Q: The target is a 2Fe-2S ferredoxin-type domain-containing protein from Myxococcales: MPEITFESSDGSQKKTVNAPEGGALADLCDDHAAPIPFSCRSASCATCHIEVIEGADALLPPEEEELDVLDAVCSKPPKYRLACCAKLRAGAGKVIVRAQNEY

The starting binder is: SMYNKKLAKAIEEIVDIAKKEKKKISEVIKDILREAKKYGVKSIEEVIEILKEVKKTSKHPKYFKVIIKDLENHKDSEKLQKILQN

Modelled complex:
């Protein structure tokens, strides 16, 4: 069963979501109160910067706007992503992502 | 100007090191706030203006664009404001 686990930056909070149809990580986080911080939601900041601990190939590849922000902060996909831009494939296996920032 | 040339140089160095060590953006922002406090800067809004001035001559203008945006979006954070107060 496809599931994605969202972890807070210090690992103290975790939320696991069953997402057989995939979907935008931002929507999954909003619907389940996952511990990933968001702000701009438009690839203009790094608040939602995440490390992909497991299952990186289950996320659709990043588009140019996400790549520009990641490059600006010396971050390399697929290991690192912006959660506001990331989408989970339908039928994907297990995925684990961890927030990088805490404000 | 609104900022000290020594502070501007220190901020550029913080960003140089942050890029090399791949530091988390929120930690880089906190390091910048700690440094600005040493020079008597009292508000996050003032730090944002200083960052905008440093960006104009920085070796890392795209990095500054991102950290400025992150700081603007979190200027009301009590955690960040306390760094400048203490």
């Amino acid at each position: 069963m496809p599931e994605i686990t969202f972890e807070s930056s210090d690992g103290s909070q975790k939320k696991t979501v069953n997402a057989p149809e995939g979907g935008a990580l931002a929507d999954l986080c909003d619907d389940h109160a996952a511990p990933i911080p968001f702000s701009c939601r438009s690839a203009s900041c790094a608040t939602c910067h995440i490390e992909v601990i497991e299952g990186a190939d289950a996320l659709l590849p990043p588009e140019e706007e996400e790549l520009d922000v990641l490059d600006a902060v010396c971050s390399k996909p697929p290991k690192y992503r912006l959660a506001c831009c990331a989408k989970l494939r339908a039928g994907a296996g297990k995925v684990i992502v961890r927030a990088q920032n805490e404000y | 100007s609104m900022y000290n040339k020594k502070l501007a140089k220190a901020i550029e160095e913080i960003v140089d090191i942050a890029k090399k060590e791949k530091k988390k953006i929120s930690e880089v922002i906190k390091d910048i706030l700690r440094e600005a406090k040493k020079y008597g800067v009292k508000s996050i809004e003032e730090v944002i203006e200083i960052l905008k001035e440093v960006k104009k001559t920085s070796k890392h203008p795209k990095y500054f664009k991102v950290i400025i945006k992150d700081l603007e979006n979190h200027k009301d954070s009590e955690k960040l404001q306390k760094i400048l107060q203490n």

A: All structures and binding effects here are computed, so they are plausible estimates rather than measurements.

Q: The first trial edits the binder with K24S and I25V. Lys24 touches target Gln100, while Ile25 meets target Ala46, Val73 and Asn101. What's the verdict?

A: Favourable: predicted binding improves, making this the parent, the design to build on. Val25 keeps those contacts, and Ser24, in a loop, adds a hydrogen bond to the target's Gln100 backbone. That may steady the loop, though neither edit is tested alone.

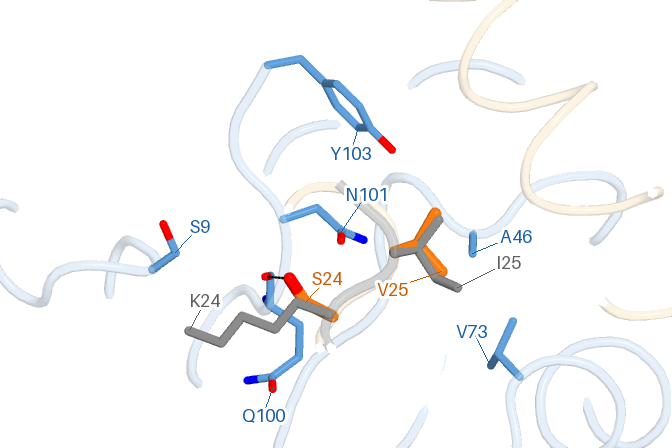
K24S and I25V near target Val73, Gln100 and Asn101, with old side chains gray, new ones orange and target residues blue. The close-ups each come from a single predicted structure, whose polar contacts are dashed; the text goes by what most predictions agree on, which may be fewer bonds.

Q: Val25 touches target Ala46 and Val73; Asp70 hydrogen-bonds to target Ala46, Thr47 and Tyr103. With V25T and D70N, does the binder become less sticky?

A: Yes, it is predicted to. Thr25 loses both nonpolar contacts, and Asn70 trades the Ala46 and Thr47 bonds for one to target Cys45. Backbone NH groups there may prefer aspartate's charge.

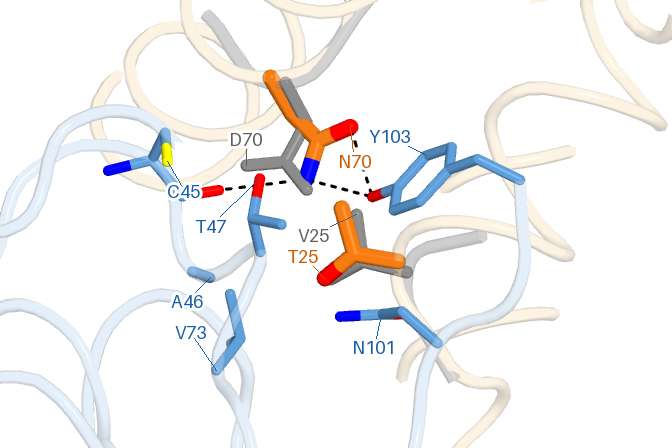
V25T and D70N near target Ala46, Thr47 and Val73.

Q: V25L and D70E replace the same residues. Does this variant retain, exceed or fall short of the parent's binding?

A: It falls far short in the prediction. Glu70 keeps the hydrogen bonds, but neither new side chain rests against target Ala46, and Leu25 leaves target Val73. Shape probably matters alongside chemistry.

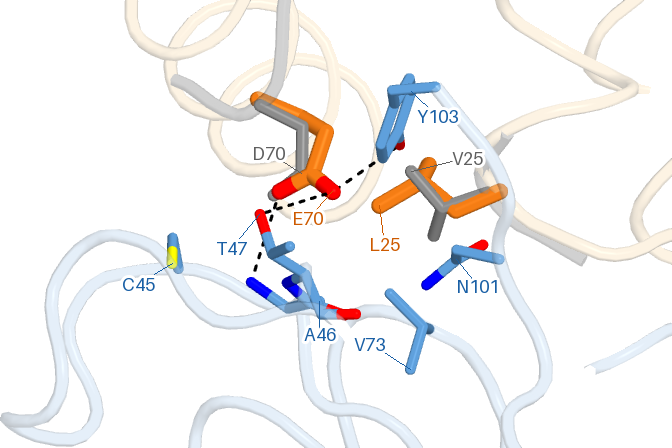
V25L and D70E beside target Ala46, Thr47 and Val73.

Q: What about V25I with K79N? Val25 lies against target Ala46 and Val73; Lys79 forms a salt bridge with target Glu102 and touches Tyr103.

A: Neutral: predicted binding is about unchanged, and the parent stays. Ile25 keeps Val73 but not Ala46, and Asn79 only grazes Tyr103, so the salt bridge seems dispensable here.

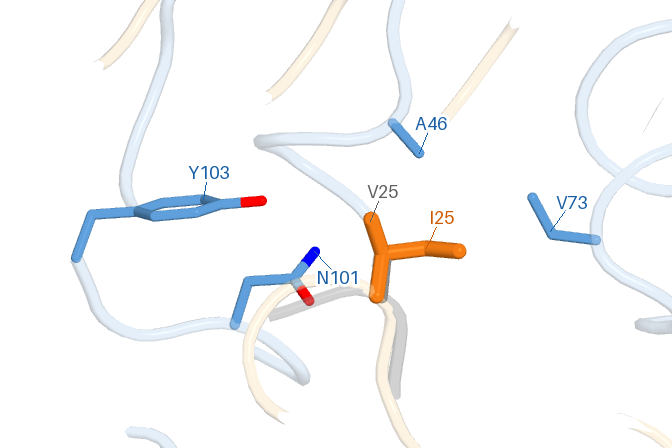
V25I near target Ala46 and Val73.

Q: Lys19 touches target Cys74, Asp70 bonds to the target's Ala46–Thr47 backbone, and Leu80 meets target Tyr103. Do K19R, D70N and L80P reduce stickiness?

A: Yes, greatly, as modelled. Arg19 adds a bond to target Ala72, but Asn70 shifts its backbone bonding to target Cys45, and binder Pro80 and Ile29 lose Tyr103. Proline may also distort the binder's fifth helix.

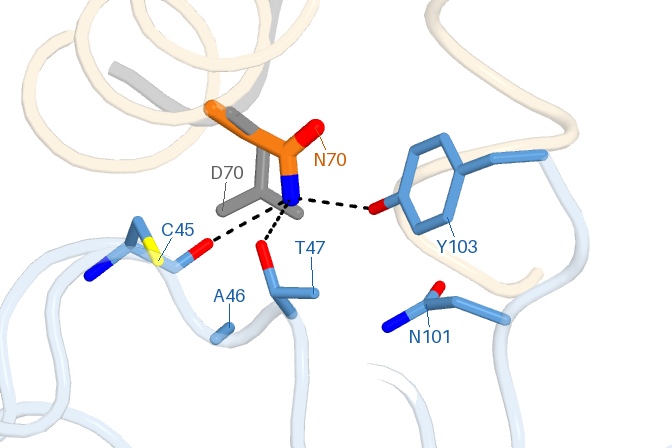
D70N beside target Cys45, Ala46 and Thr47.

Q: Ser26 hydrogen-bonds to target Asn101 and Glu102, Lys79 pairs with Glu102, and both touch target Tyr103. How do S26T and K79F compare with the parent?

A: Computed binding falls far short. Thr26 keeps its bonds but loses Tyr103, Phe79 makes little contact, and binder Lys30 releases Glu102. Threonine's extra methyl may crowd the site, though either edit could be responsible.

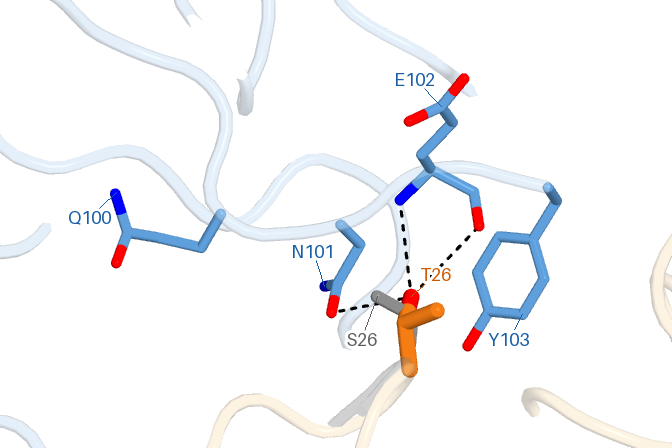
S26T near target Asn101, Glu102 and Tyr103.

Q: What's the verdict on A10P, Y63L and K69A? Ala10 has no lasting target contact; on the fourth helix, Tyr63 touches target Val73 and Lys69 target Cys45.

A: Favourable: predicted binding improves, giving a new parent. Leu63 and Ala69 keep the same partners, and Pro10 stays off the interface. Smaller nonpolar groups may suit this surface, but the contacts don't explain the gain.

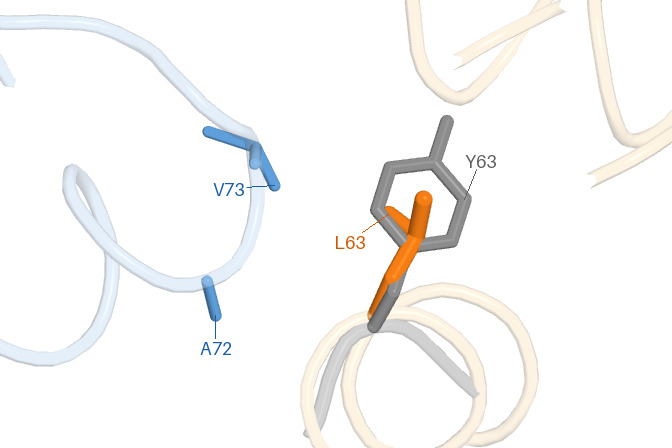
Y63L beside target Ala72 and Val73.

Q: Leu63 meets target Val73, while His74 bonds to target Thr47 and touches Tyr103. With L63Y and H74N, is the binder less sticky?

A: No, about equally sticky in the prediction, so the parent stands. Tyr63 still meets Val73, and Asn74 keeps both partners, suggesting that another polar side chain can serve there.

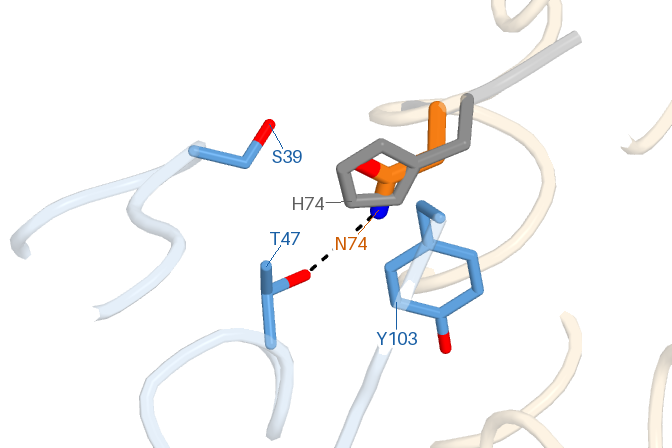
H74N near target Ser39, Thr47 and Tyr103.

Q: Asn4 makes no steady contact, and binder Asn73 hydrogen-bonds to target Ser39. Do N4S and N73H match, beat or trail the parent?

A: They beat its predicted binding and are carried forward. His73 keeps the bond and also lies against target Cys40 and Cys45. Its ring plausibly covers more of that loop, though Ser4, still off the interface, may contribute.

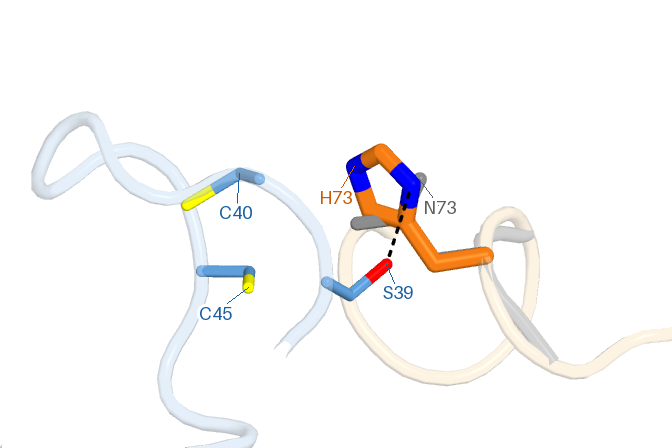
N73H beside target Ser39, Cys40 and Cys45.

Q: Val25 touches target Val73, and Asp70 bonds to target Ala46, Thr47 and Tyr103. What's the verdict on V25Y with D70T?

A: Unfavourable, with much weaker predicted binding. The binder cannot be placed reliably, so its new contacts are unknown. Tyrosine may be too bulky, and threonine lacks aspartate's charge.

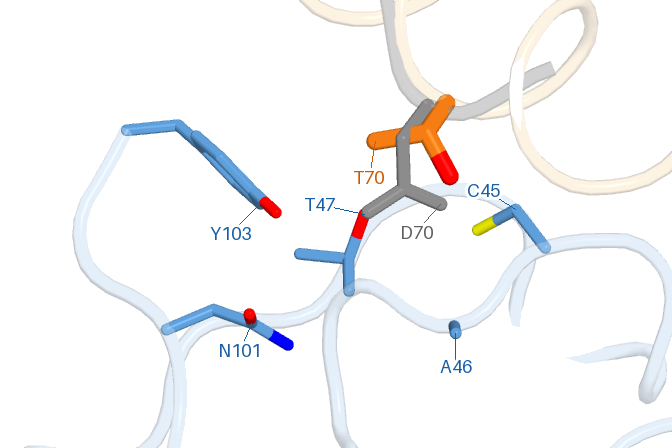
D70T with target Ala46, Thr47 and Tyr103.

Q: Leu63 covers target Val73, and Leu80 target Tyr103. Do L63A and L80K make the binder less sticky?

A: Yes, far less, as computed. Ala63 loses Val73 and only brushes target Ala72, while Lys80 still reaches Tyr103. Alanine is probably too short, and a charge may suit the ring's surroundings poorly.

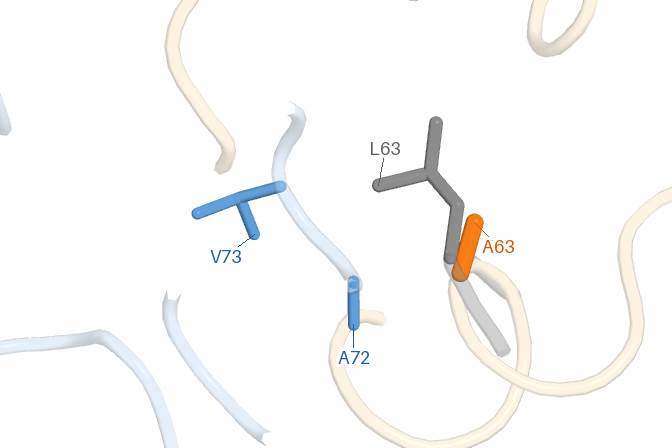
L63A near target Ala72 and Val73.

Q: Lys19 touches target Cys74, and Ser24 bonds to the target's Gln100 backbone. Do K19H and S24Y retain the parent's binding?

A: No, they are predicted to fall far short. His19 keeps Cys74, while Tyr24 touches Gln100 without the bond. Its hydroxyl likely sits too far out to replace serine's.

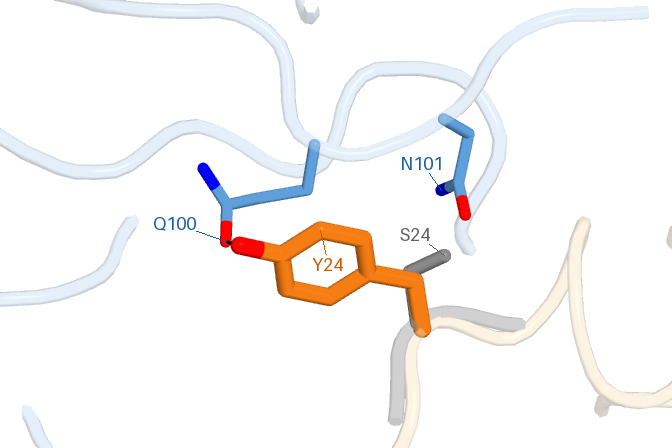
S24Y beside target Gln100 and Asn101.

Q: What about S26A with L63K? Ser26 bonds to target Asn101 and Glu102, and Leu63 rests on target Val73.

A: Unfavourable, with weaker modelled binding. Lacking a hydroxyl, Ala26 hydrogen-bonds only through its backbone, to Asn101, and Lys63 leaves Val73. Either loss could matter.

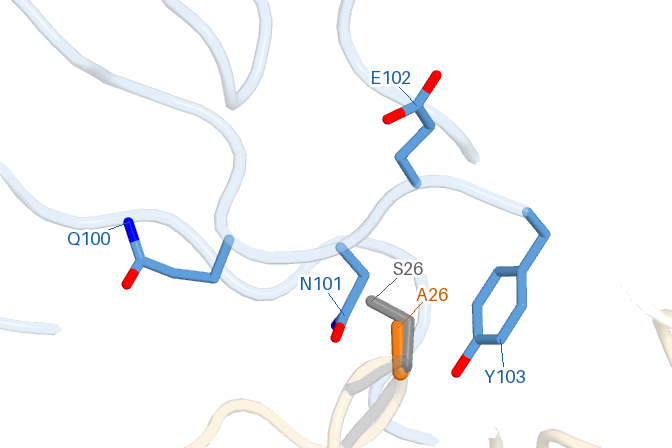
S26A near target Asn101, Glu102 and Tyr103.

Q: Lys79 pairs with target Glu102, and Leu80 leans on target Tyr103. With K79N and L80Q, does stickiness drop?

A: Yes, sharply, in the prediction. Asn79 bonds to Tyr103's backbone, but Gln80 hardly reaches that residue and binder Ile29 loses it. Since K79N appears in an earlier neutral pair, lost nonpolar cover is the likelier cause.

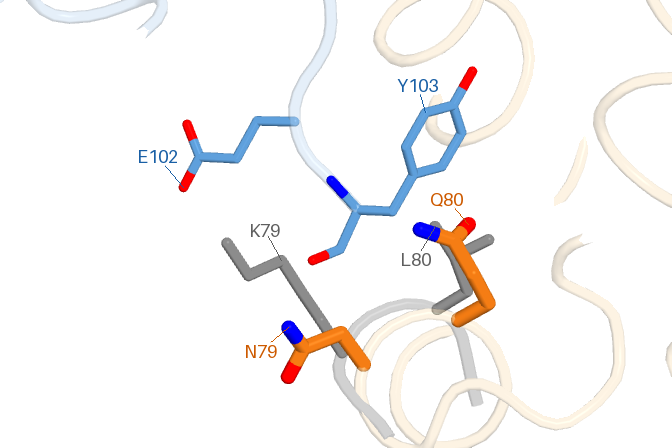
K79N and L80Q beside target Glu102 and Tyr103.

Q: Leu63 touches target Val73, and binder His73 spans target Ser39, Cys40 and Cys45. Do L63Y and H73A retain, exceed or fall short of the parent's binding?

A: They fall short, as modelled. Tyr63 keeps its partner, but Ala73 merely skims Ser39. With L63Y tolerated in an earlier pair, the missing histidine ring is the likelier explanation.

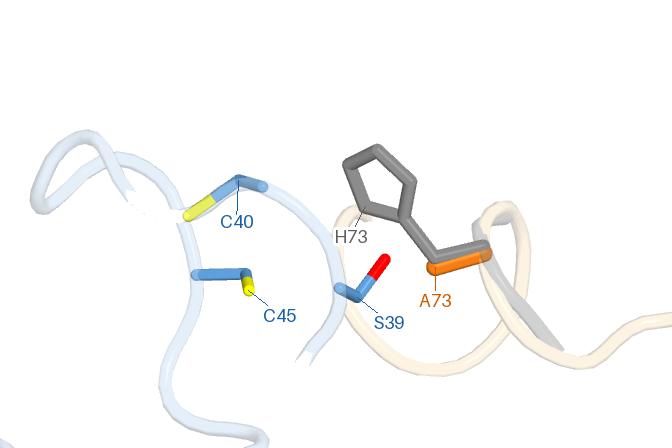
H73A near target Ser39, Cys40 and Cys45.

Q: Ser26 bonds to target Asn101 and Glu102, and Asp70 to the target's Ala46–Thr47 backbone. What's the verdict on S26L with D70K?

A: Unfavourable: predicted binding is far weaker. Leu26 loses the hydroxyl's bonds, Lys70 bonds instead to Thr47's side chain and target Tyr103's backbone, and binder Ser24 lets go of target Gln100. Added bulk and reversed charge probably disrupt the fit.

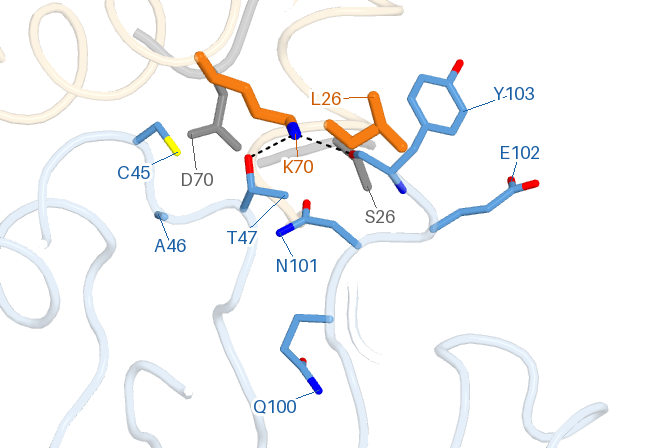
S26L and D70K among target Ala46, Thr47, Asn101 and Tyr103.

Q: Which design comes out best?

A: The one carrying N4S, A10P, K24S, I25V, Y63L, K69A and N73H, with a confidently modelled interface and far better predicted binding than the start: SMYSKKLAKPIEEIVDIAKKEKKSVSEVIKDILREAKKYGVKSIEEVIEILKEVKKTSKHPKLFKVIIADLEHHKDSEKLQKILQN

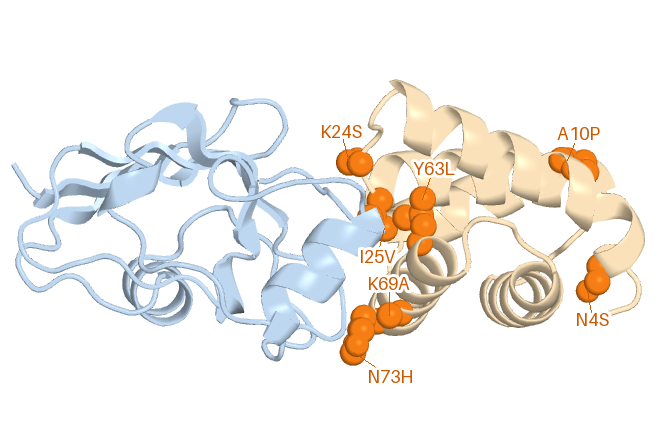
The final complex, with the target pale blue, the binder pale orange and changed side chains as orange spheres.

Q: What does this target want from a binder?

A: The predictions favour small hydrogen-bonding residues, Ser24 and Ser26, along the target's Gln100–Glu102 stretch, and a short acid, Asp70, facing its Ala46–Thr47 backbone. They favour nonpolar Val25, Leu63 and Val66 around target Val73, Ile29 and Leu80 around target Tyr103, and the His73 ring against target Ser39, Cys40 and Cys45. Binder positions 74 and 79 appear to tolerate asparagine.

Because the edits come in groups, single-position lessons are inferences. Still, the predictions argue against bulk at binder positions 24 and 26, replacing Asp70, alanine or lysine at 63, alanine at 73, and polar residues or proline at 80.